# Fitting a minibinder to the edge of an amidase sheet

An exposed β-strand poses a mixed chemical problem: its backbone offers hydrogen bonds, while the side chains around it range from greasy to charged. This site on a nicotinamide-nucleotide amidase from Planctomycetaceae has such a strand, flanked by helices. A 75-residue minibinder starts with its first strand paired to the target's and its first helix lying alongside. Every structure and binding effect here is a computational prediction, not a laboratory measurement.

Target: MTEIERQLATVAQQVAEALQKRGMKLVLTESCTGGLVASTLTAIPGISQYFCGSAVTYRDETKASWLQVSRSDLANPKIGAVSPHVAEQMCQGALAQTPEADLAGSTTGHLGPNAPAEFDGVVFVGIALRSGTSVTVQRRTVSKQAPAGWTLRNYRRYEAAILVLQAVLKALA

Starting binder: VTFSDESLRIIESEAALVRSVIEQRLARGLSVDRVELSASDKTPDEQDLLREYLADVADALGLDEIVVDFDDDDQ

This is the structural model for those sequences.
């Protein structure tokens, strides 16, 4: 198991323990990670008590129809799907569809490698507590190069998944 | 502390982005008293500058104090 795979498994375990400690339930919505965050969590025995599920809203239309993300924001060239606006709306949509959840996490990003230079590897992470008053604007840039044995795109999927789980863990602290 | 023109532009751009997200939340009737930001691409001086800009944003929007948290870390 590679280092990034160990890191992802480690932060996922920490999130599971924090959810248990707080008695809280998590819902996710994923775009660029394609379900990797959910898949990592479901490897943990007993997680069904704390993890509600994930909506993989890979295309703009599924963000809009499944999570009520604003179609005008998605179409707006100054906002678009990879933005803190959409990351926040994804969280709010996931919470609205999942009444039992206390907390939502979201991710949307351009993993490239063929994205324009200013967008390549840009990821936004959203975090929302039910009835919370915190707004997350976490613009992150993932790695420019991947270790041997990895495509850059797949390595960046793992980096983005770690970023989401790290943000969830901080929200549970 | 002096900032390069590029640092100022980046921090101003991020403050504008955060303002836009706050405005979106307020338009939905939701409260805002805390902003969680990424620390990984900012020096401590740049983080302090962004806090100052966001205090101005809060004043301009008629909000009470907004707590600004950076996600690093670090210790």

Each trial swaps binder residues in the reference, the best design so far.

## 1. What does arginine 34 to serine do?

Arg34 rests against target Ser134, and its backbone pairs with target Thr133 and Val135.

Prediction: the variant ties with the reference in silico and is not kept. Serine preserves the pairing and hydrogen-bonds to Ser134, suggesting that arginine's charge is dispensable here.

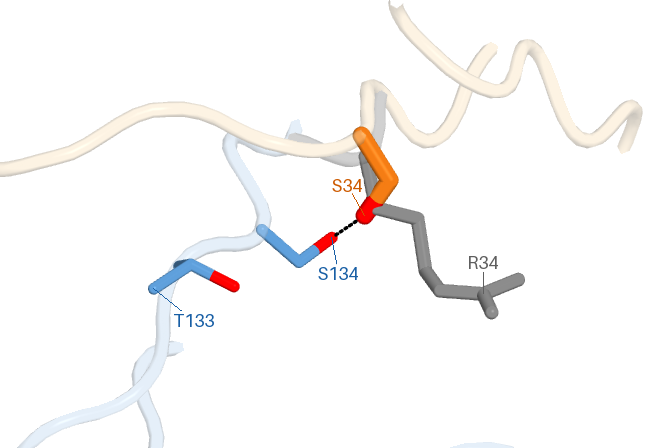
Arginine 34 to serine beside target Thr133 and Ser134, with the old side chain gray, the new one orange and target residues blue. Throughout, dashed lines are the polar contacts of just the one model drawn; a bond that most other predictions lack is treated as absent in the text.

## 2. What about leucine 17 to isoleucine with arginine 25 to tyrosine?

In the binder's helix, Leu17 touches target Pro84. Arg25 forms a salt bridge with target Glu88, hydrogen-bonds to Gly132's backbone and touches Val135.

Prediction: the pair badly underperforms in silico. No reliable pose emerges. Tyrosine cannot make that salt bridge, though either swap could be responsible.

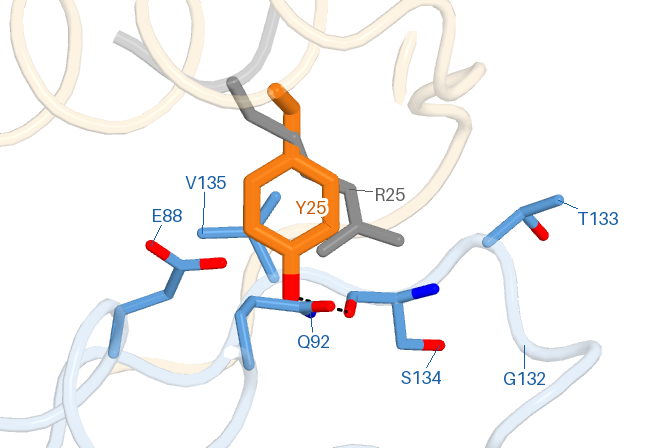
Arginine 25 to tyrosine near target Glu88, Gln92 and Val135.

## 3. How do valine 21 to glutamine and aspartate 71 to tyrosine fare?

Val21 nestles among target Pro84, His85, Val135 and Val137. Asp71, on the binder's second strand, pairs with the charge of target Arg140.

Prediction: in silico, this underperforms by a wide margin, leaving the binder's placement uncertain. A polar amide may suit the greasy patch poorly, but the second swap clouds the cause.

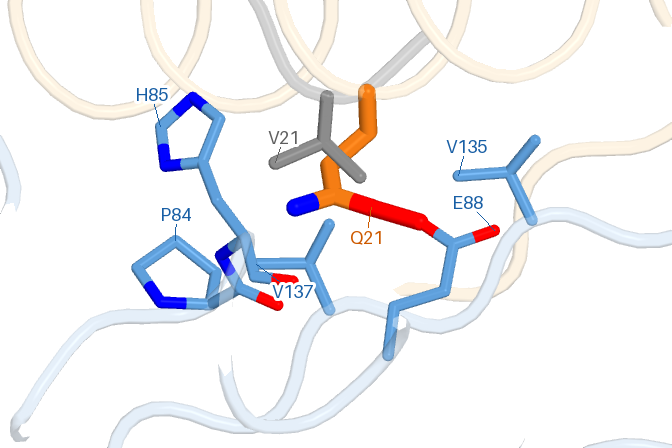
Valine 21 to glutamine among target Pro84, His85, Val135 and Val137.

## 4. What follows from glutamate 14 to methionine and valine 21 to arginine?

Glu14, earlier in the helix, only grazes target Val137, while Val21 occupies the patch beside it.

Prediction: the variant severely underperforms in silico. It has no trustworthy pose. Burying arginine's long, charged side chain is a plausible cost, although methionine may contribute.

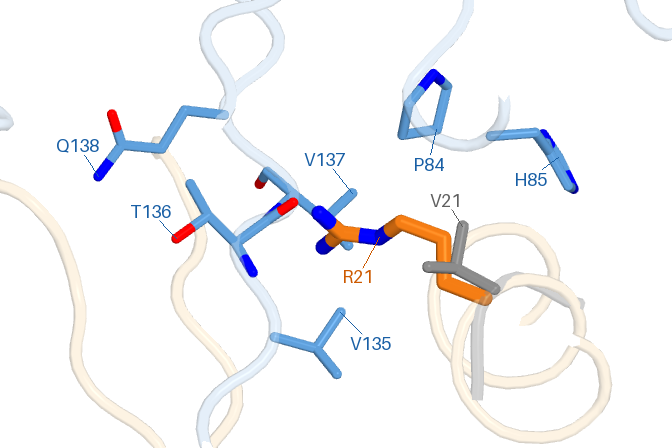
Valine 21 to arginine, laid onto the reference pose near target Pro84, His85 and Val137.

## 5. What happens with arginine 34 to phenylalanine and leucine 37 to isoleucine?

Both sit on the pairing strand, Arg34 beside target Ser134 and Leu37 against target Val137.

Prediction: together they underperform heavily in silico. Without a dependable pose, no contacts can explain the result or separate the swaps.

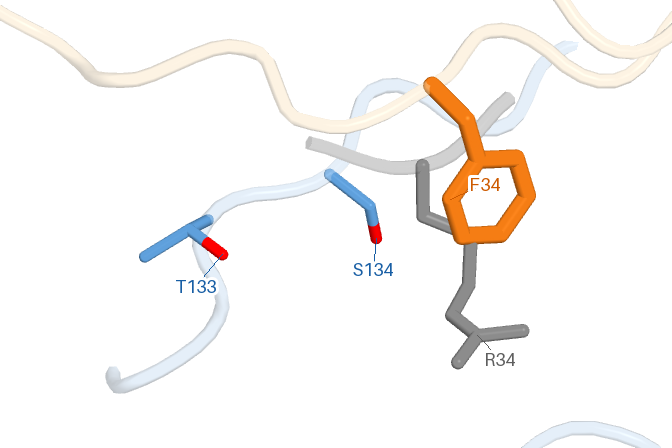
Arginine 34 to phenylalanine beside target Thr133 and Ser134.

## 6. What comes of arginine 25 to tyrosine with aspartate 69 to glutamate?

Arg25 links to target Glu88 and Gly132. Asp69, on the second strand, has no lasting target partner.

Prediction: this combination underperforms in silico. Tyr25 lies against target Glu88, Val135 and Val137, and Glu69 forms a salt bridge with target Lys170. These gains probably fail to repay arginine's lost polar bonds and the contacts shed elsewhere along the helix.

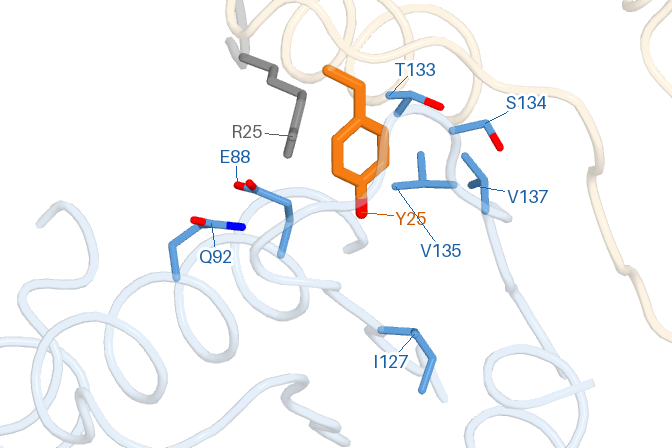
Arginine 25 to tyrosine near target Glu88, Val135 and Val137.

## 7. How about arginine 28 to asparagine and aspartate 33 to glutamine?

Arg28 brushes target Gln89 and Gln92. Asp33, just before the pairing strand, hydrogen-bonds to target Thr133.

Prediction: the design underperforms the reference in silico. Gln33 keeps those bonds, but Asn28 makes no consistent contact, and target Lys170 trades binder Glu36 for Asp71 as its salt-bridge partner. Neither swap is clearly to blame.

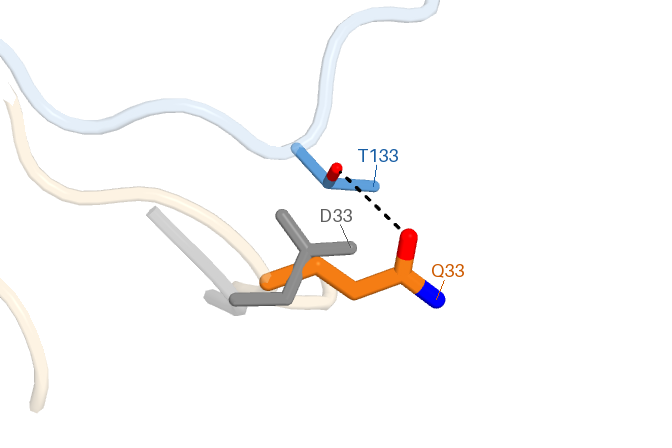
Aspartate 33 to glutamine beside target Thr133.

## 8. What do aspartate 71 to serine and glutamine 75 to isoleucine do?

Asp71 makes its salt bridge with target Arg140. Gln75, the last residue, has no regular contact.

Prediction: the pair outperforms in silico and becomes the reference. Ser71 touches target Lys170, Ile75 settles against target Glu159 and Leu163, and binder Asp74 gains a backbone hydrogen bond to target Gln166. A hydrophobic anchor for the tail may outweigh the lost salt bridge, though neither swap is tested alone.

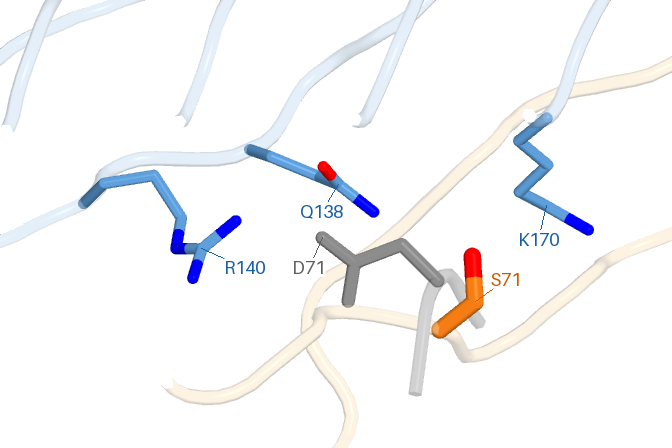
Aspartate 71 to serine near target Gln138, Arg140 and Lys170.

## 9. Where do serine 20 to aspartate and glutamine 24 to arginine lead?

Both helix residues touch target His85. Ser20 hydrogen-bonds to it, and Gln24 to target Gln89.

Prediction: they underperform in silico. Asp20 keeps the His85 bond and Arg24 forms a salt bridge with target Asp73, but the Gln89 bond goes. Binder Val18 and Val21 also lose target Val137, suggesting a less snug helix.

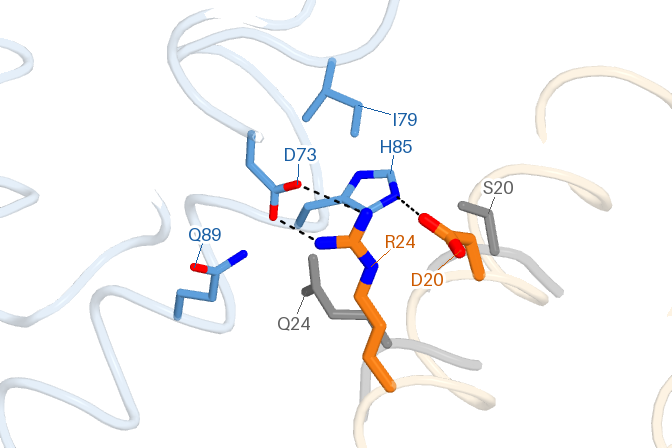
Serine 20 to aspartate and glutamine 24 to arginine near target Asp73, His85 and Gln89.

## 10. What does glutamine 24 to arginine do alone?

Gln24 lies across target His85 and Gln89.

Prediction: on its own, the swap underperforms sharply in silico. Arg24 again reaches target Asp73 but abandons both of glutamine's partners, and binder Val21 loses target Val137. The salt bridge seems a poor trade for glutamine's close fit. Asp20 apparently softens the loss in trial 9.

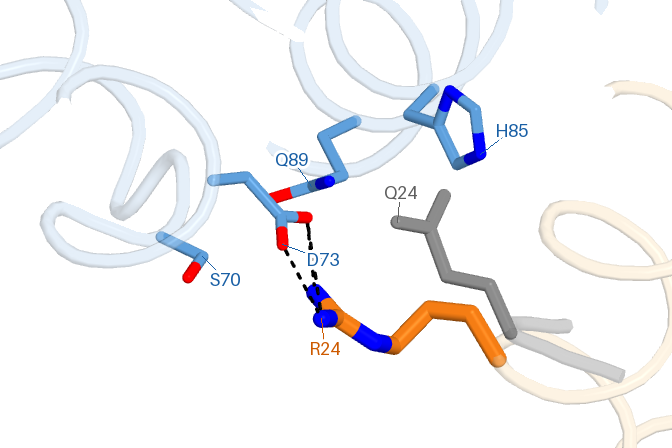
Glutamine 24 to arginine near target Asp73, His85 and Gln89.

## 11. What about leucine 37 to isoleucine with isoleucine 75 to glutamine?

Leu37 touches target Val137 and makes a backbone hydrogen bond to Gln138. Ile75 leans on target Glu159 and Leu163.

Prediction: the result greatly underperforms in silico. Ile37, which branches nearer the backbone, only skims leucine's partners. Gln75 has no firm contact, and binder Asp74 loses its bond to target Gln166. Both losses probably matter.

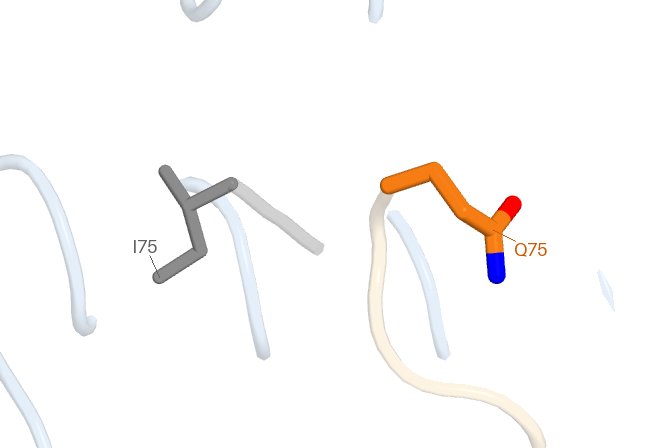
Isoleucine 75 to glutamine, with the old binder laid onto the new pose and no target residue close enough to draw.

## 12. How do arginine 34 to methionine and serine 71 to glutamate fare?

Arg34's backbone pairs with target Thr133 and Val135, while Ser71 touches target Lys170.

Prediction: in silico, the variant underperforms by a long way. Glu71 gains a salt bridge with Lys170, but Met34 loses the backbone bond to Thr133. Frayed pairing may contribute, though these contacts hardly explain so large a drop.

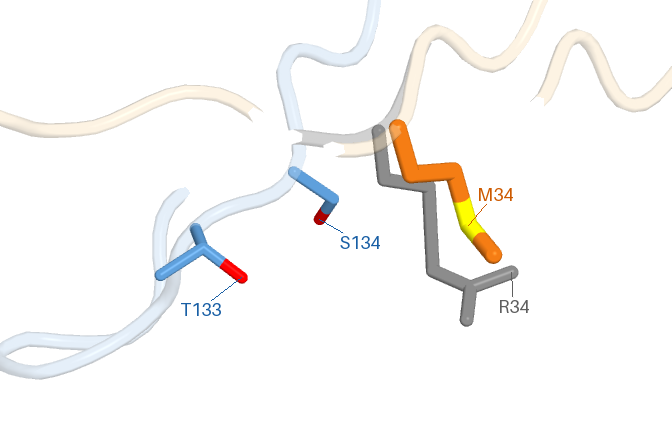
Arginine 34 to methionine beside target Thr133 and Ser134.

## 13. What follows from aspartate 33 to threonine and serine 40 to aspartate?

Asp33 touches and hydrogen-bonds to target Thr133. Ser40, in the loop after the pairing strand, has no stable partner.

Prediction: this design outperforms in silico and takes over as the reference. Thr33 keeps the same contacts, while Asp40 forms a salt bridge with target Arg140. Giving that arginine an acidic partner again is a likely benefit, but threonine may share the credit.

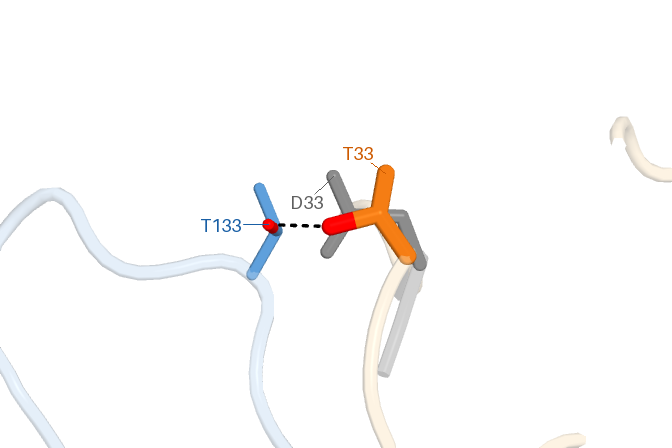
Aspartate 33 to threonine beside target Thr133.

## 14. What happens with valine 21 to isoleucine?

Val21 sits against target Pro84, His85 and Val137.

Prediction: the swap underperforms drastically in silico. Ile21 keeps those neighbors and adds target Glu88, but binder Leu17 and Val18 lose target Val137, and binder Gln24 loses its bond to His85's backbone. One extra carbon seems enough to shift the helix, consistent with the results for the larger glutamine and arginine.

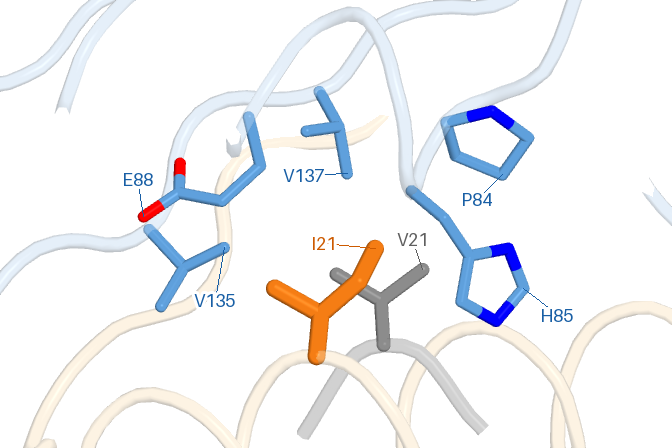
Valine 21 to isoleucine among target Pro84, His85, Glu88 and Val137.

## 15. What does aspartate 73 to alanine do?

The binder's Asp73, in the tail, touches target Gln166 and makes a backbone hydrogen bond to target Arg140.

Prediction: alanine outperforms in silico, giving a new reference. Ala73 and binder Ser38 now rest against Arg140, while binder Ser71 and Asp74 gain backbone hydrogen bonds to target Arg140 and Gln7, respectively. A small, uncharged side chain probably lets the tail settle more closely.

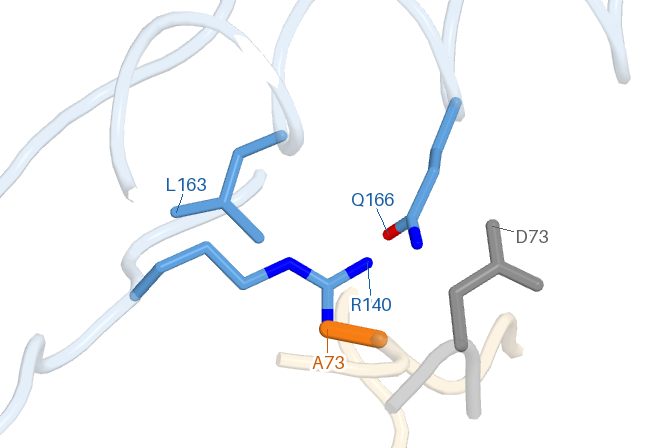
Aspartate 73 to alanine near target Arg140, Leu163 and Gln166.

## 16. What comes of valine 35 to aspartate and phenylalanine 70 to leucine?

Val35, on the pairing strand, meets target Val135. Phe70, on the second strand, has only slight contact with target Lys170.

Prediction: the pair steeply underperforms in silico, and no convincing pose results. Aspartate is a poor strand former and would put charge against a hydrophobic neighbor, but Leu70 could also disturb the binder's fold.

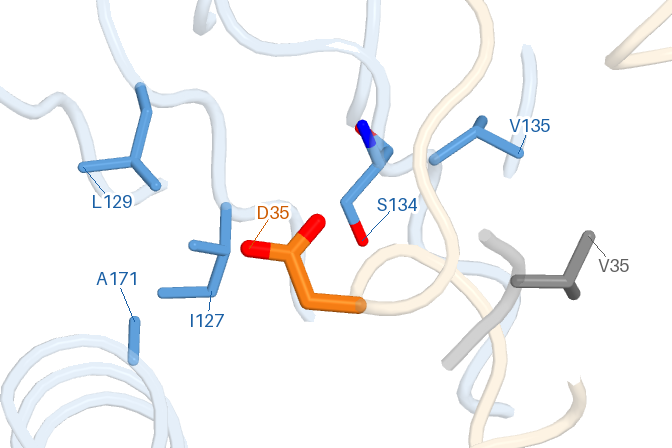
Valine 35 to aspartate, laid onto the reference pose near target Ile127, Leu129 and Val135.

## 17. How about threonine 33 to aspartate with leucine 37 to alanine?

Thr33 touches and hydrogen-bonds to target Thr133, and Leu37 covers target Val137.

Prediction: this variant underperforms dramatically in silico. Asp33 keeps the hydrogen bonds, but Ala37 scarcely reaches Val137, which binder Leu17 also loses. Since earlier references tolerate Asp33, the missing leucine is the likelier cause.

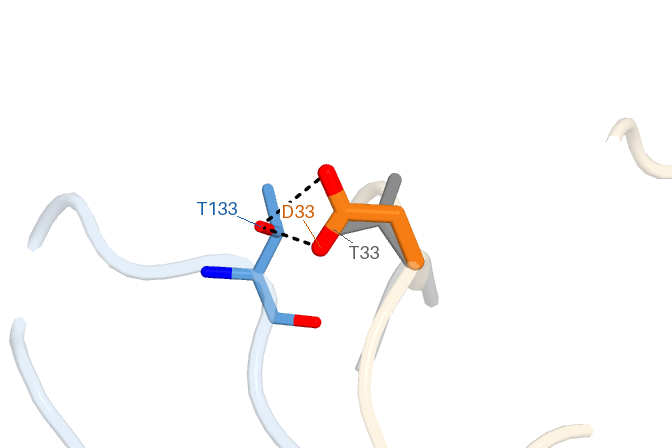
Threonine 33 to aspartate beside target Thr133.

## What this target wants

The best design comes from trial 15 and far outperforms the start in silico, with a confidently predicted interface. It carries Thr33, Asp40, Ser71, Ala73 and Ile75.

Final binder: VTFSDESLRIIESEAALVRSVIEQRLARGLSVTRVELSADDKTPDEQDLLREYLADVADALGLDEIVVDFSDADI

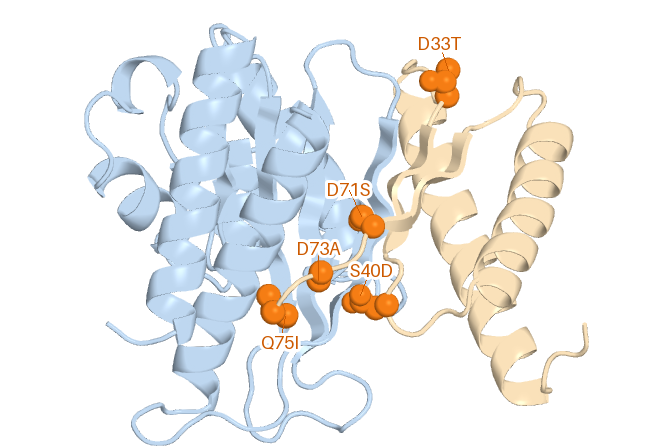
The final complex, with the target pale blue, the binder pale orange and side chains that differ from the start as orange spheres.

The predictions favor a binder strand paired with target Thr133, Val135 and Val137, backed by closely fitted hydrophobic side chains. Position 21 prefers the compact valine. Val35 and Leu37 also look worth keeping, though neither is swapped alone, while position 34 accepts serine as well as arginine.

Around that core, the favored binder has Gln24 against target His85 and Gln89, Arg25 facing target Glu88, and an acid at 40 for target Arg140. Its far end does best with small, uncharged residues at 71 and 73 and a hydrophobic one at 75 against target Ile162 and Leu163.

The predictions discourage extra bulk at 21, charge in the hydrophobic patch, and salt bridges gained at the expense of close packing or backbone pairing.